# Mutating a minibinder against CopG

The target is the CopG protein from Cyanophyceae.

Target sequence: MPPVAAIPVPAVVSAYRSPSCGCCKGWLDHLRQAGFTVKDYVTSNLASIKQRYGVPPQLQSCHTARIGGYTVEGHIPVSAIQRLLKERPQVAGIAVPGMPLGSPGMESPFKTESYTVFTFTESGRTQAFQTVEGDG

Starting binder sequence: RKRFNFDEDYREFIRMMMAYYQWYRDRYGRREGLRELMELLREMARDYDFSDRDLKRFFREMIREFRFSDRDARELLRELERMLAHR

Modelled complex:
């Protein structure tokens, strides 16, 4: 009998995106490949969702997701999500602002950007959580 | 430096580039979006070895597929001409 590898209980990701966001689908594919169950909600009300979950304006991206009681904003690496869920810090969520080249779903064959995954709190305080080095 | 192969590479390149362009355009306006796209096109042509034919084809297919306005298409084609002149 082979040992059963510990399969994480699939966490459900509720993702909210505009109809025109193709790169968001690529990010969701990374989550699916990592074992998450993804619920993909196309909405015209994305701005109100970001306001509801307290995403600071300077950290906003093209999609907003909910997982494990946290808000996950933007093209966040699976490793950062896994760390978030393992460590369970006292924050509202994590974010990668914008759409950095080379981030998951924004794969770039010729230029990648350095970017930071930030935590944010309900009061709007932010702090670096994980840094990803680009190559330019 | 990798050689650009249109049939193998175009779709991967354009998906990322258009997502980038559209997000910045929608958030910061037409001029900012186009500026970001032109910079990305310059980076692409710096890092990948394009024949003049393939670079022209890339721009033409991009403009057609994403239905740039006449004004924006002219700006993009002017950038193409500049890029070809500096090779």
């Amino acid at each position: 009998m082979p040992p059963v590898a510990a399969i994480p209980v699939p966490a459900v990701v509720s993702a909210y995106r505009s109809p025109s966001c193709g790169c968001c689908k690529g990010w969701l594919d990374h989550l699916r490949q990592a074992g998450f169950t993804v619920k993909d909600y196309v909405t015209s009300n994305l701005a109100s969702i970001k306001q509801r979950y307290g995403v600071p304006p300077q950290l906003q991206s093209c999609h907003t997701a909910r997982i494990g009681g946290y808000t996950v904003e933007g093209h966040i690496p699976v490793s950062a999500i896994q760390r978030l869920l393992k460590e369970r810090p006292q924050v509202a969520g994590i974010a990668v602002p914008g759409m950095p080249l080379g981030s998951p779903g924004m794969e770039s064959p010729f230029k990648t950007e350095s970017y930071t995954v930030f935590t944010f709190t309900e009061s709007g305080r932010t702090q670096a959580f994980q840094t990803v080095e680009g190559d330019g | 430096r990798k050689r650009f192969n249109f049939d193998e590479d175009y779709r991967e390149f354009i998906r990322m580039m258009m997502a980038y362009y559209q997000w910045y355009r929608d958030r910061y306006g037409r001029r900012e979006g186009l500026r970001e796209l032109m910079e990305l096109l310059r980076e692409m042509a710096r890092d990948y070895d394009f024949s003049d034919r393939d670079l022209k084809r890339f721009f033409r297919e991009m403009i057609r597929e994403f239905r740039f306005s006449d004004r924006d298409a002219r700006e993009l084609l002017r950038e193409l001409e500049r890029m070809l002149a500096h090779r």

All structures and binding effects here are computed predictions, not measurements.

## 1. M16→L/Y20→V/E43→W

Binder M16 touches target L101, M106, S108 and F110, while Y20 hydrogen-bonds to target E113 and E43 pairs with target K111. Relative to the starting design, these mutations leave the predicted association about the same, so the start remains the current lead.

L16 keeps its neighbors, V20 loses the hydrogen bond, and W43 trades the salt bridge for broader packing. Gains and losses may cancel.

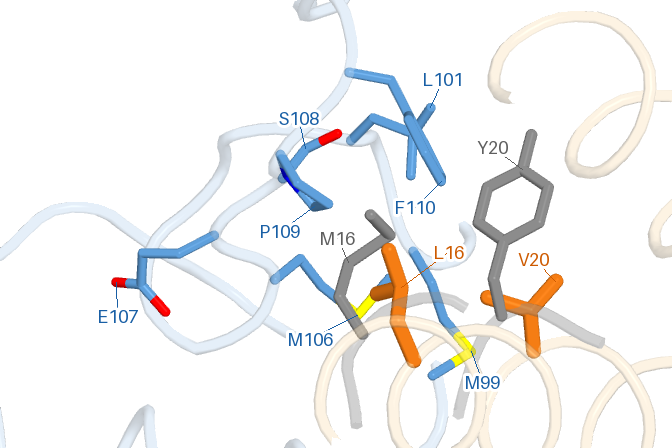
M16→L/Y20→V near target M99, L101, M106 and F110, with old side chains gray, new ones orange and target residues blue. Each close-up shows one of several predicted models, with close polar atoms joined by dashes; the description keeps to bonds found in a majority of the models.

## 2. E12→M/M16→Y/W23→T

E12 grazes target P109, M16 lies against target L101 and M106, and W23 covers target Q60, S61, C62, G98 and M99. Put simply, this candidate is predicted to stick far less tightly.

No reliable binding arrangement emerges. Threonine may be too small to replace tryptophan's broad face.

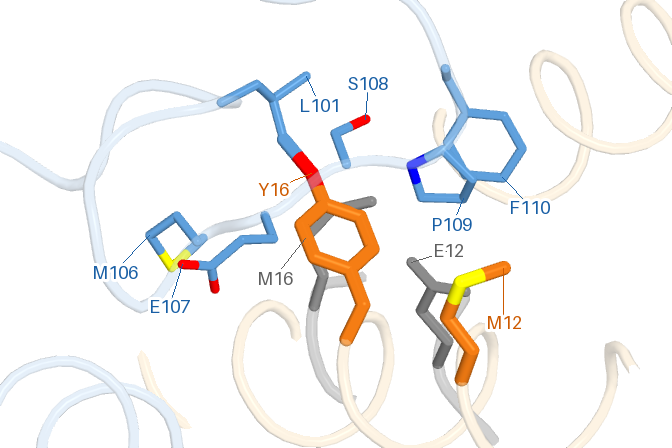
M16→Y/E12→M beside target M106, P109 and F110.

## 3. Y20→K/M44→Y

Y20 touches target L101 and M106 and bonds to E113, while M44, on the binder's second helix, meets target F110. As a variant of the current lead, this is a much weaker predicted binder.

K20 bonds to the backbone of target M99 but misses E113. Y44 still meets target F110, but binder F13 and M17 lose it, suggesting that the added ring disturbs their shared packing.

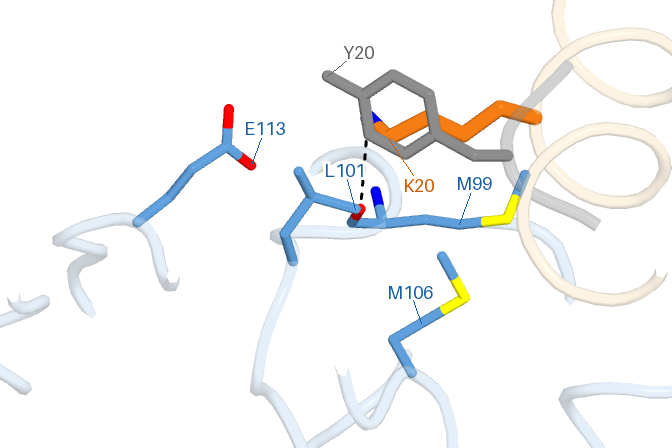
Y20→K among target M99, L101, M106 and E113.

## 4. E12→R/Y20→R

On the first helix, E12 hardly reaches target P109, and Y20 offers target E113 a neutral hydrogen bond. Relative to the current lead, the pair strengthens the predicted association and is carried forward.

R12 rests against target P109. R20 forms a salt bridge with target E113 and a hydrogen bond to the M99 backbone, and binder R27 gains a bond to target Q60. Arginine's branched, charged tip can serve two partners, which plausibly helps, though neither mutation is tested alone.

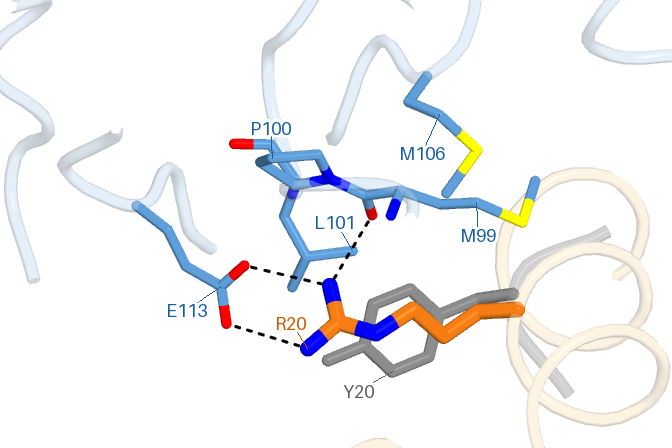
Y20→R among target M99, L101, M106 and E113.

## 5. W23→L/E43→Y

W23 spans the target loops around S61 and G98, and E43 pairs with target K111. In short, the binder is expected to hold less tightly.

L23 retains only target G98 and M99, Y43 replaces the salt bridge with a hydrogen bond, and binder R27 lets go of target P57. Reduced coverage and the lost charge pair could both contribute.

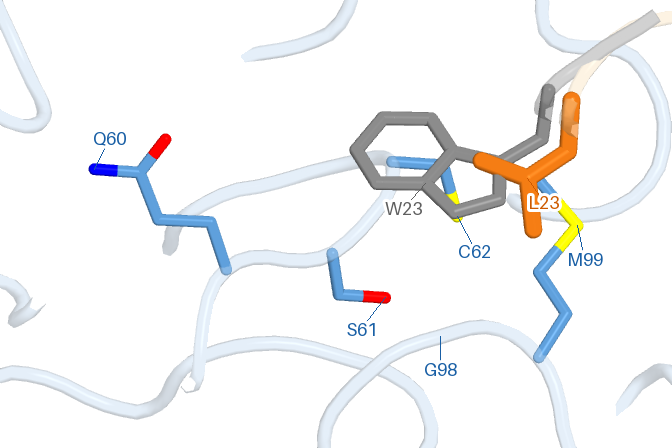
W23→L beside target Q60, S61, C62, G98 and M99.

## 6. F13→E/A19→G/Y48→T

F13 and Y48 lie against target P109 and F110, and A19 touches target C23. This variant is a weaker predicted binder than the current lead.

E13 keeps its neighbors, but G19 and T48 make only glancing contact, and the bond from binder position 48 to the target P109 backbone disappears. Thinner packing and a charge against nonpolar rings are likely costs.

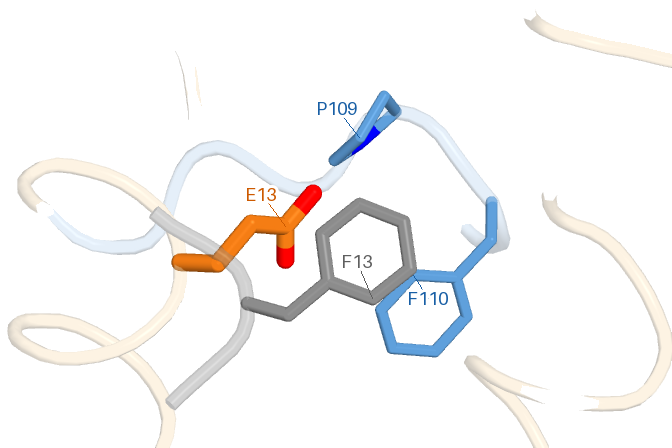
F13→E against target P109 and F110.

## 7. F13→T/R20→N/W23→Y

F13 contacts target P109 and F110, R20 links target M99 and E113, and W23 covers the target's S61 region. Compared with the current lead, the computed association is far weaker.

The binder cannot be placed with confidence. Asparagine probably lacks the reach to reproduce arginine's links, although the other mutations may matter too.

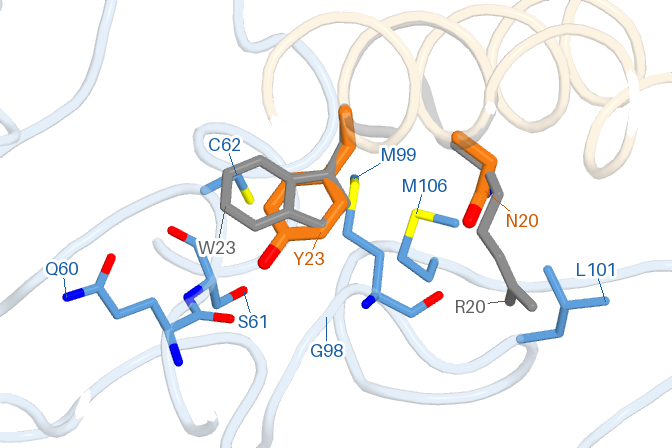
W23→Y/R20→N, laid onto the earlier design's pose, near target S61, C62, M99 and M106.

## 8. F13→W/A19→K/M44→L

F13 and M44 both contact target F110, and A19 sits against target C23. Put simply, the modelled grip becomes much looser.

K19 gains a hydrogen bond to target H75, but W13 leaves target F110 and L44 only brushes it. Binder W23 and R27 lose target C62 and P57, respectively, so accommodating the larger side chains may shift the first helix.

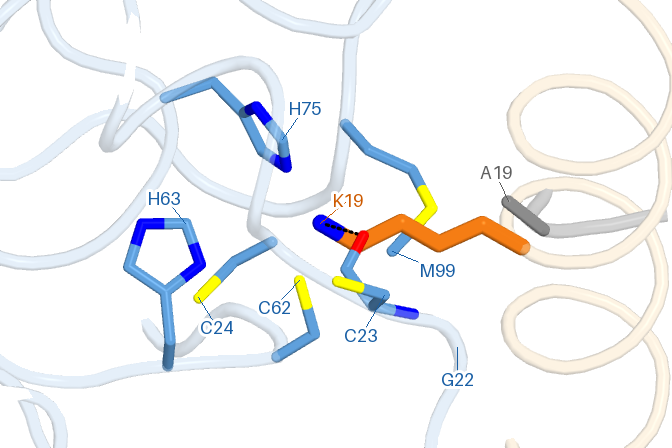
A19→K near target C23, C62, H75 and M99.

## 9. M16→W/E43→M/D47→E

M16 sits among target L101, M106, S108 and F110, E43 pairs with target K111, and D47 touches target F110. As a variant of the current lead, this is predicted to bind much more weakly.

W16 exchanges target S108 for P109, M43 loses target K111, and E47 adds no partner. Crowding at binder position 16 and the missing salt bridge are plausible causes.

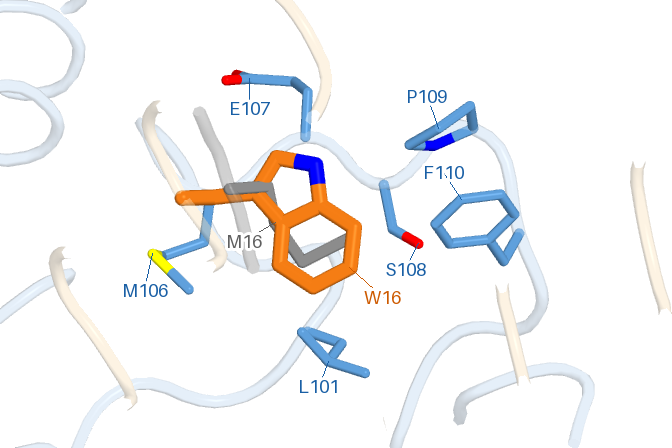
M16→W among target L101, M106, P109 and F110.

## 10. R20→V/L40→F

R20 bonds to target M99 and E113, and L40 touches target L101. Against the current lead, these mutations greatly weaken the predicted association.

No dependable complex results, and valine's side chain cannot make either bond. Candidate 1 tolerates V20, but with different accompanying mutations and no arginine to lose.

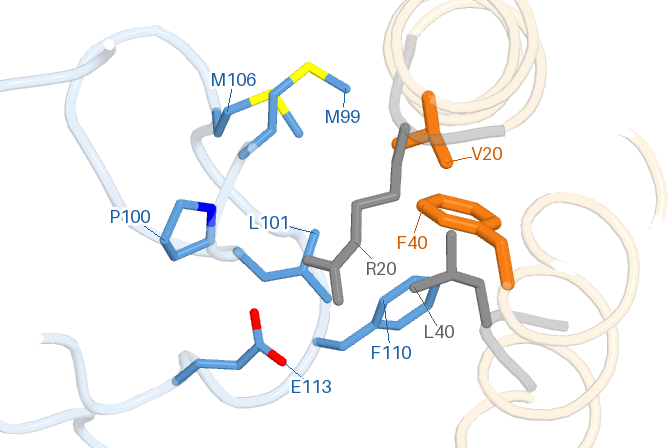
R20→V/L40→F near target M99, L101, F110 and E113.

## 11. A19→V/R20→F/Y48→F

A19 meets target C23, R20 pairs with target E113, and Y48 bonds to the target P109 backbone. In plain terms, this binder is expected to stick far less well.

Its placement is uncertain. Phenylalanine can replace neither arginine's charge nor tyrosine's hydroxyl, so lost polar bonds are a reasonable guess.

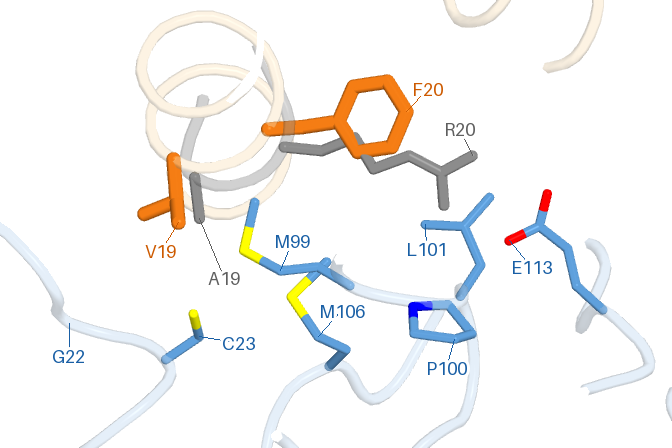
R20→F/A19→V near target C23, M99 and E113.

## 12. M16→Y/W23→Y/D47→E

M16 contacts the target's M106 region, W23 its S61 region, and D47 its F110. The candidate is a far weaker predicted binder than the current lead.

Most contacts survive, and Y23 bonds to the target Q60 backbone, although binder L40 loses target L101. These changes do not explain so large a drop.

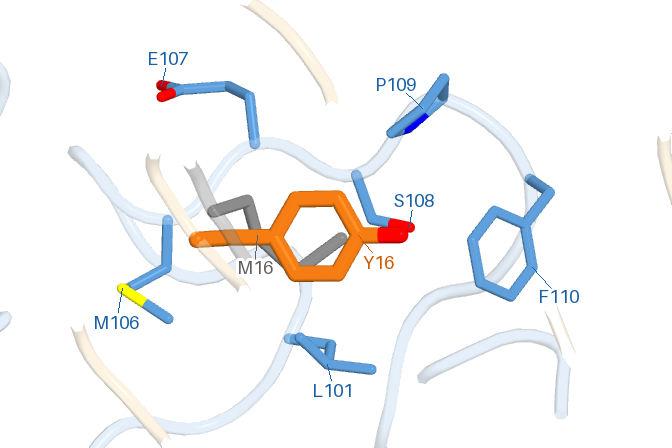
M16→Y among target L101, M106, S108 and F110.

## 13. R12→Y/L40→F

R12 rests on target P109 and L40 on target L101. Relative to the current lead, the modelled association weakens sharply.

Y12 finds no lasting contact. F40 reaches target F110 while binder M16 loses it, so the new ring may displace existing packing.

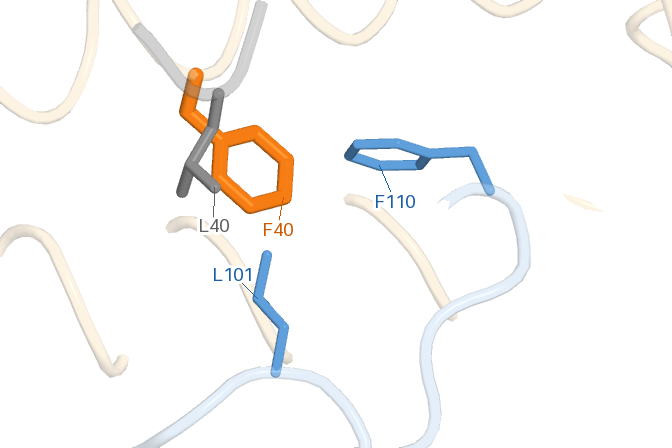
L40→F beside target L101 and F110.

## 14. M16→E/D47→E

M16 occupies the largely nonpolar patch of target L101, M106 and F110, and D47 also touches target F110. Simply put, the binder is predicted to stick less tightly.

E47 keeps that contact, but E16 loses target L101 and F110 and sits near target E107. Like-charge repulsion probably compounds the lost packing.

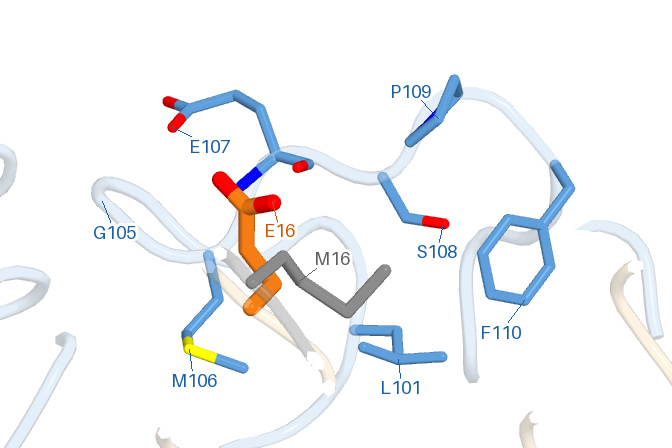
M16→E near target L101, M106, E107 and F110.

## 15. R15→H/M16→V/W23→F

R15 has no consistent partner, M16 fills the patch around target M106, and W23 spans the target's S61 and G98 loops. This variant is a stronger predicted binder and becomes the current lead.

H15 skims target C23 and G105, V16 keeps only target M106, and F23 retains all of tryptophan's partners except target Q60. Binder A19 now reaches target M106. Smaller side chains may seat the helix better, but the contacts alone do not explain the gain.

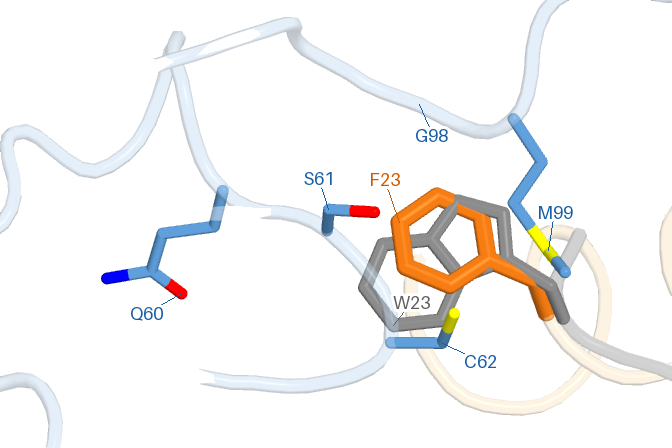
W23→F beside target Q60, S61, C62, G98 and M99.

## 16. R12→M/A19→L/F23→N

R12 touches target P109, A19 target C23 and M106, and F23 target S61, C62, G98 and M99. Relative to the current lead, the predicted association is greatly weakened.

M12 and L19 keep their partners, but N23 holds only target M99, and binder R27 loses its bond to target P57. Removing the aromatic face seems the likeliest cause.

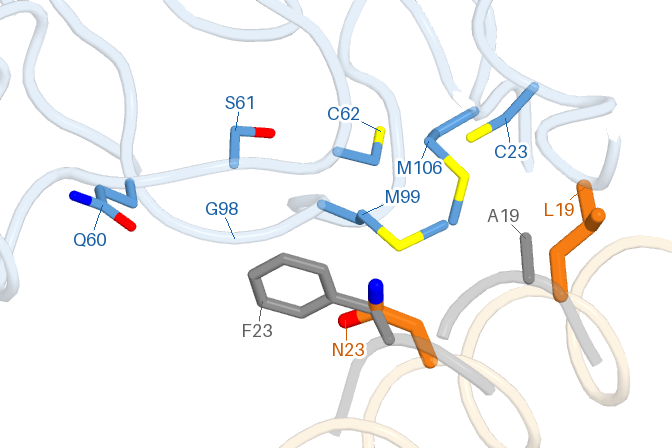
F23→N/A19→L near target C23, C62, M99 and M106.

## 17. V16→D/A19→W/Q22→G

V16 touches target M106, A19 target C23 and M106, and Q22 just brushes target S20. In short, the computed hold is far looser.

No trustworthy arrangement emerges. A charge on a nonpolar patch, a bulky ring replacing alanine and a helix-destabilizing glycine could each be responsible.

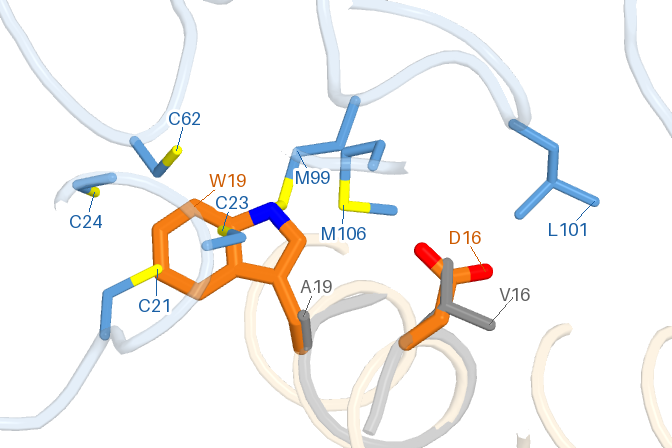
V16→D/A19→W, laid onto the earlier design's pose, near target C23, M99, L101 and M106.

## 18. F13→A/D47→Y/Y48→M

All three residues touch target F110, with F13 also contacting target P109 and Y48 bonding to its backbone. This candidate is predicted to bind more strongly and becomes the current lead.

A13 keeps both neighbors, and M48 keeps target F110 but loses the bond. Y47 extends across target F110, K111 and G136, hydrogen-bonding to the G136 backbone. That extra reach may help, perhaps with room made by the two smaller residues.

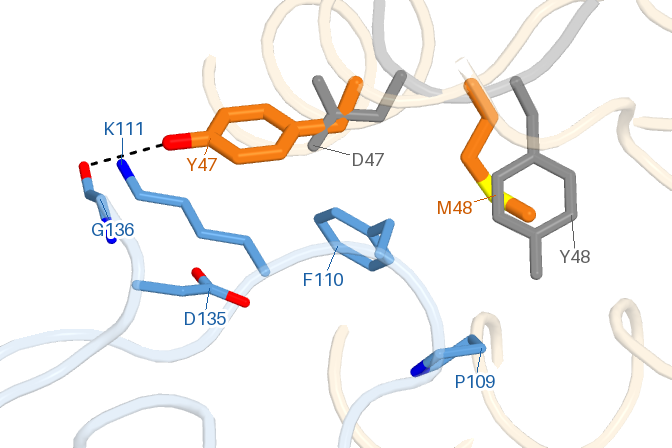
D47→Y/Y48→M near target P109, F110, K111 and G136.

## 19. A13→F/A19→V/R27→E

A13 contacts target P109 and F110, A19 meets target C23, and R27 bonds to target P57 and Q60. Compared with the current lead, the predicted association is much weaker.

F13 keeps the same partners and V19 adds target M99 and M106, but E27 disengages and binder Y47 loses its bond to target G136. Glutamate cannot donate arginine's hydrogen bonds, and the added bulk may shift the fit.

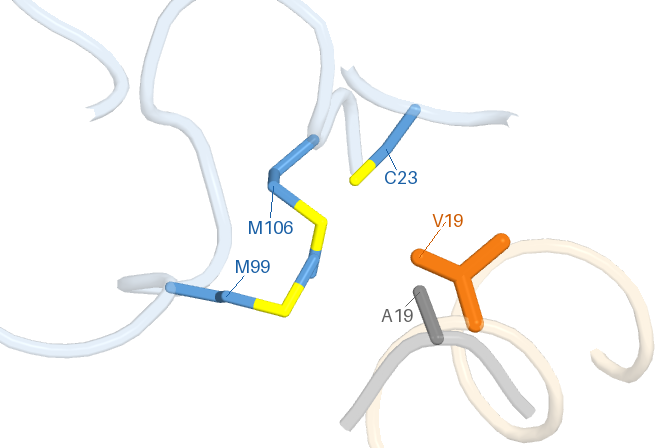
A19→V beside target C23, M99 and M106.

## The resulting design

Candidate 18 is the overall best, predicted to bind far better than the start. It carries E12→R/F13→A/R15→H/M16→V/Y20→R/W23→F/D47→Y/Y48→M.

Final binder sequence: RKRFNFDEDYRRAIHVMMARYQFYRDRYGRREGLRELMELLREMARYMDFSDRDLKRFFREMIREFRFSDRDARELLRELERMLAHR

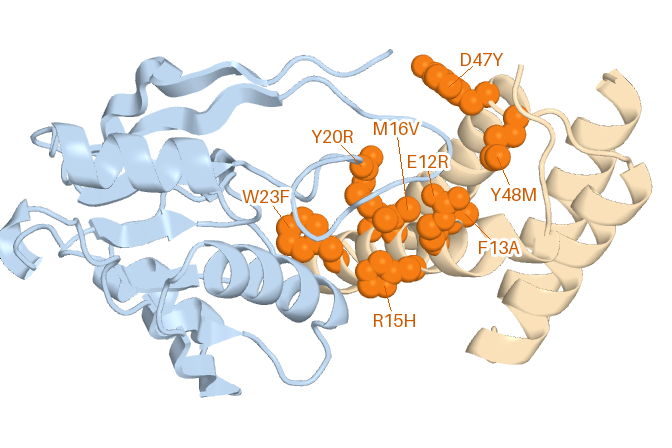
The final complex, with the target pale blue, the binder pale orange and side chains that differ from the start as orange spheres.

## What this target wants

Because the mutations come in groups, preferences at single positions are inferences. On the binder's first helix, the predictions favor R20 linking target E113 and the M99 backbone, F23 covering the target's S61 and G98 loops, and R27 bonding to target P57 and Q60. Between them and the helix's start, they favor modest nonpolar residues: A19 against target C23 and V16 against target L101 and M106.

Target F110 is best surrounded by binder A13, M17, M44, Y47 and M48, with the tyrosine also reaching target G136. Binder E43 keeps its salt bridge to target K111.

On the binder, the predictions disfavor acidic or large aromatic residues at 16, replacing A19 or R20, nonaromatic residues or tyrosine at 23, phenylalanine at 40, and glutamate at 27 or 47. Several weaker candidates gain contacts, so weigh each new one against what its neighbors lose.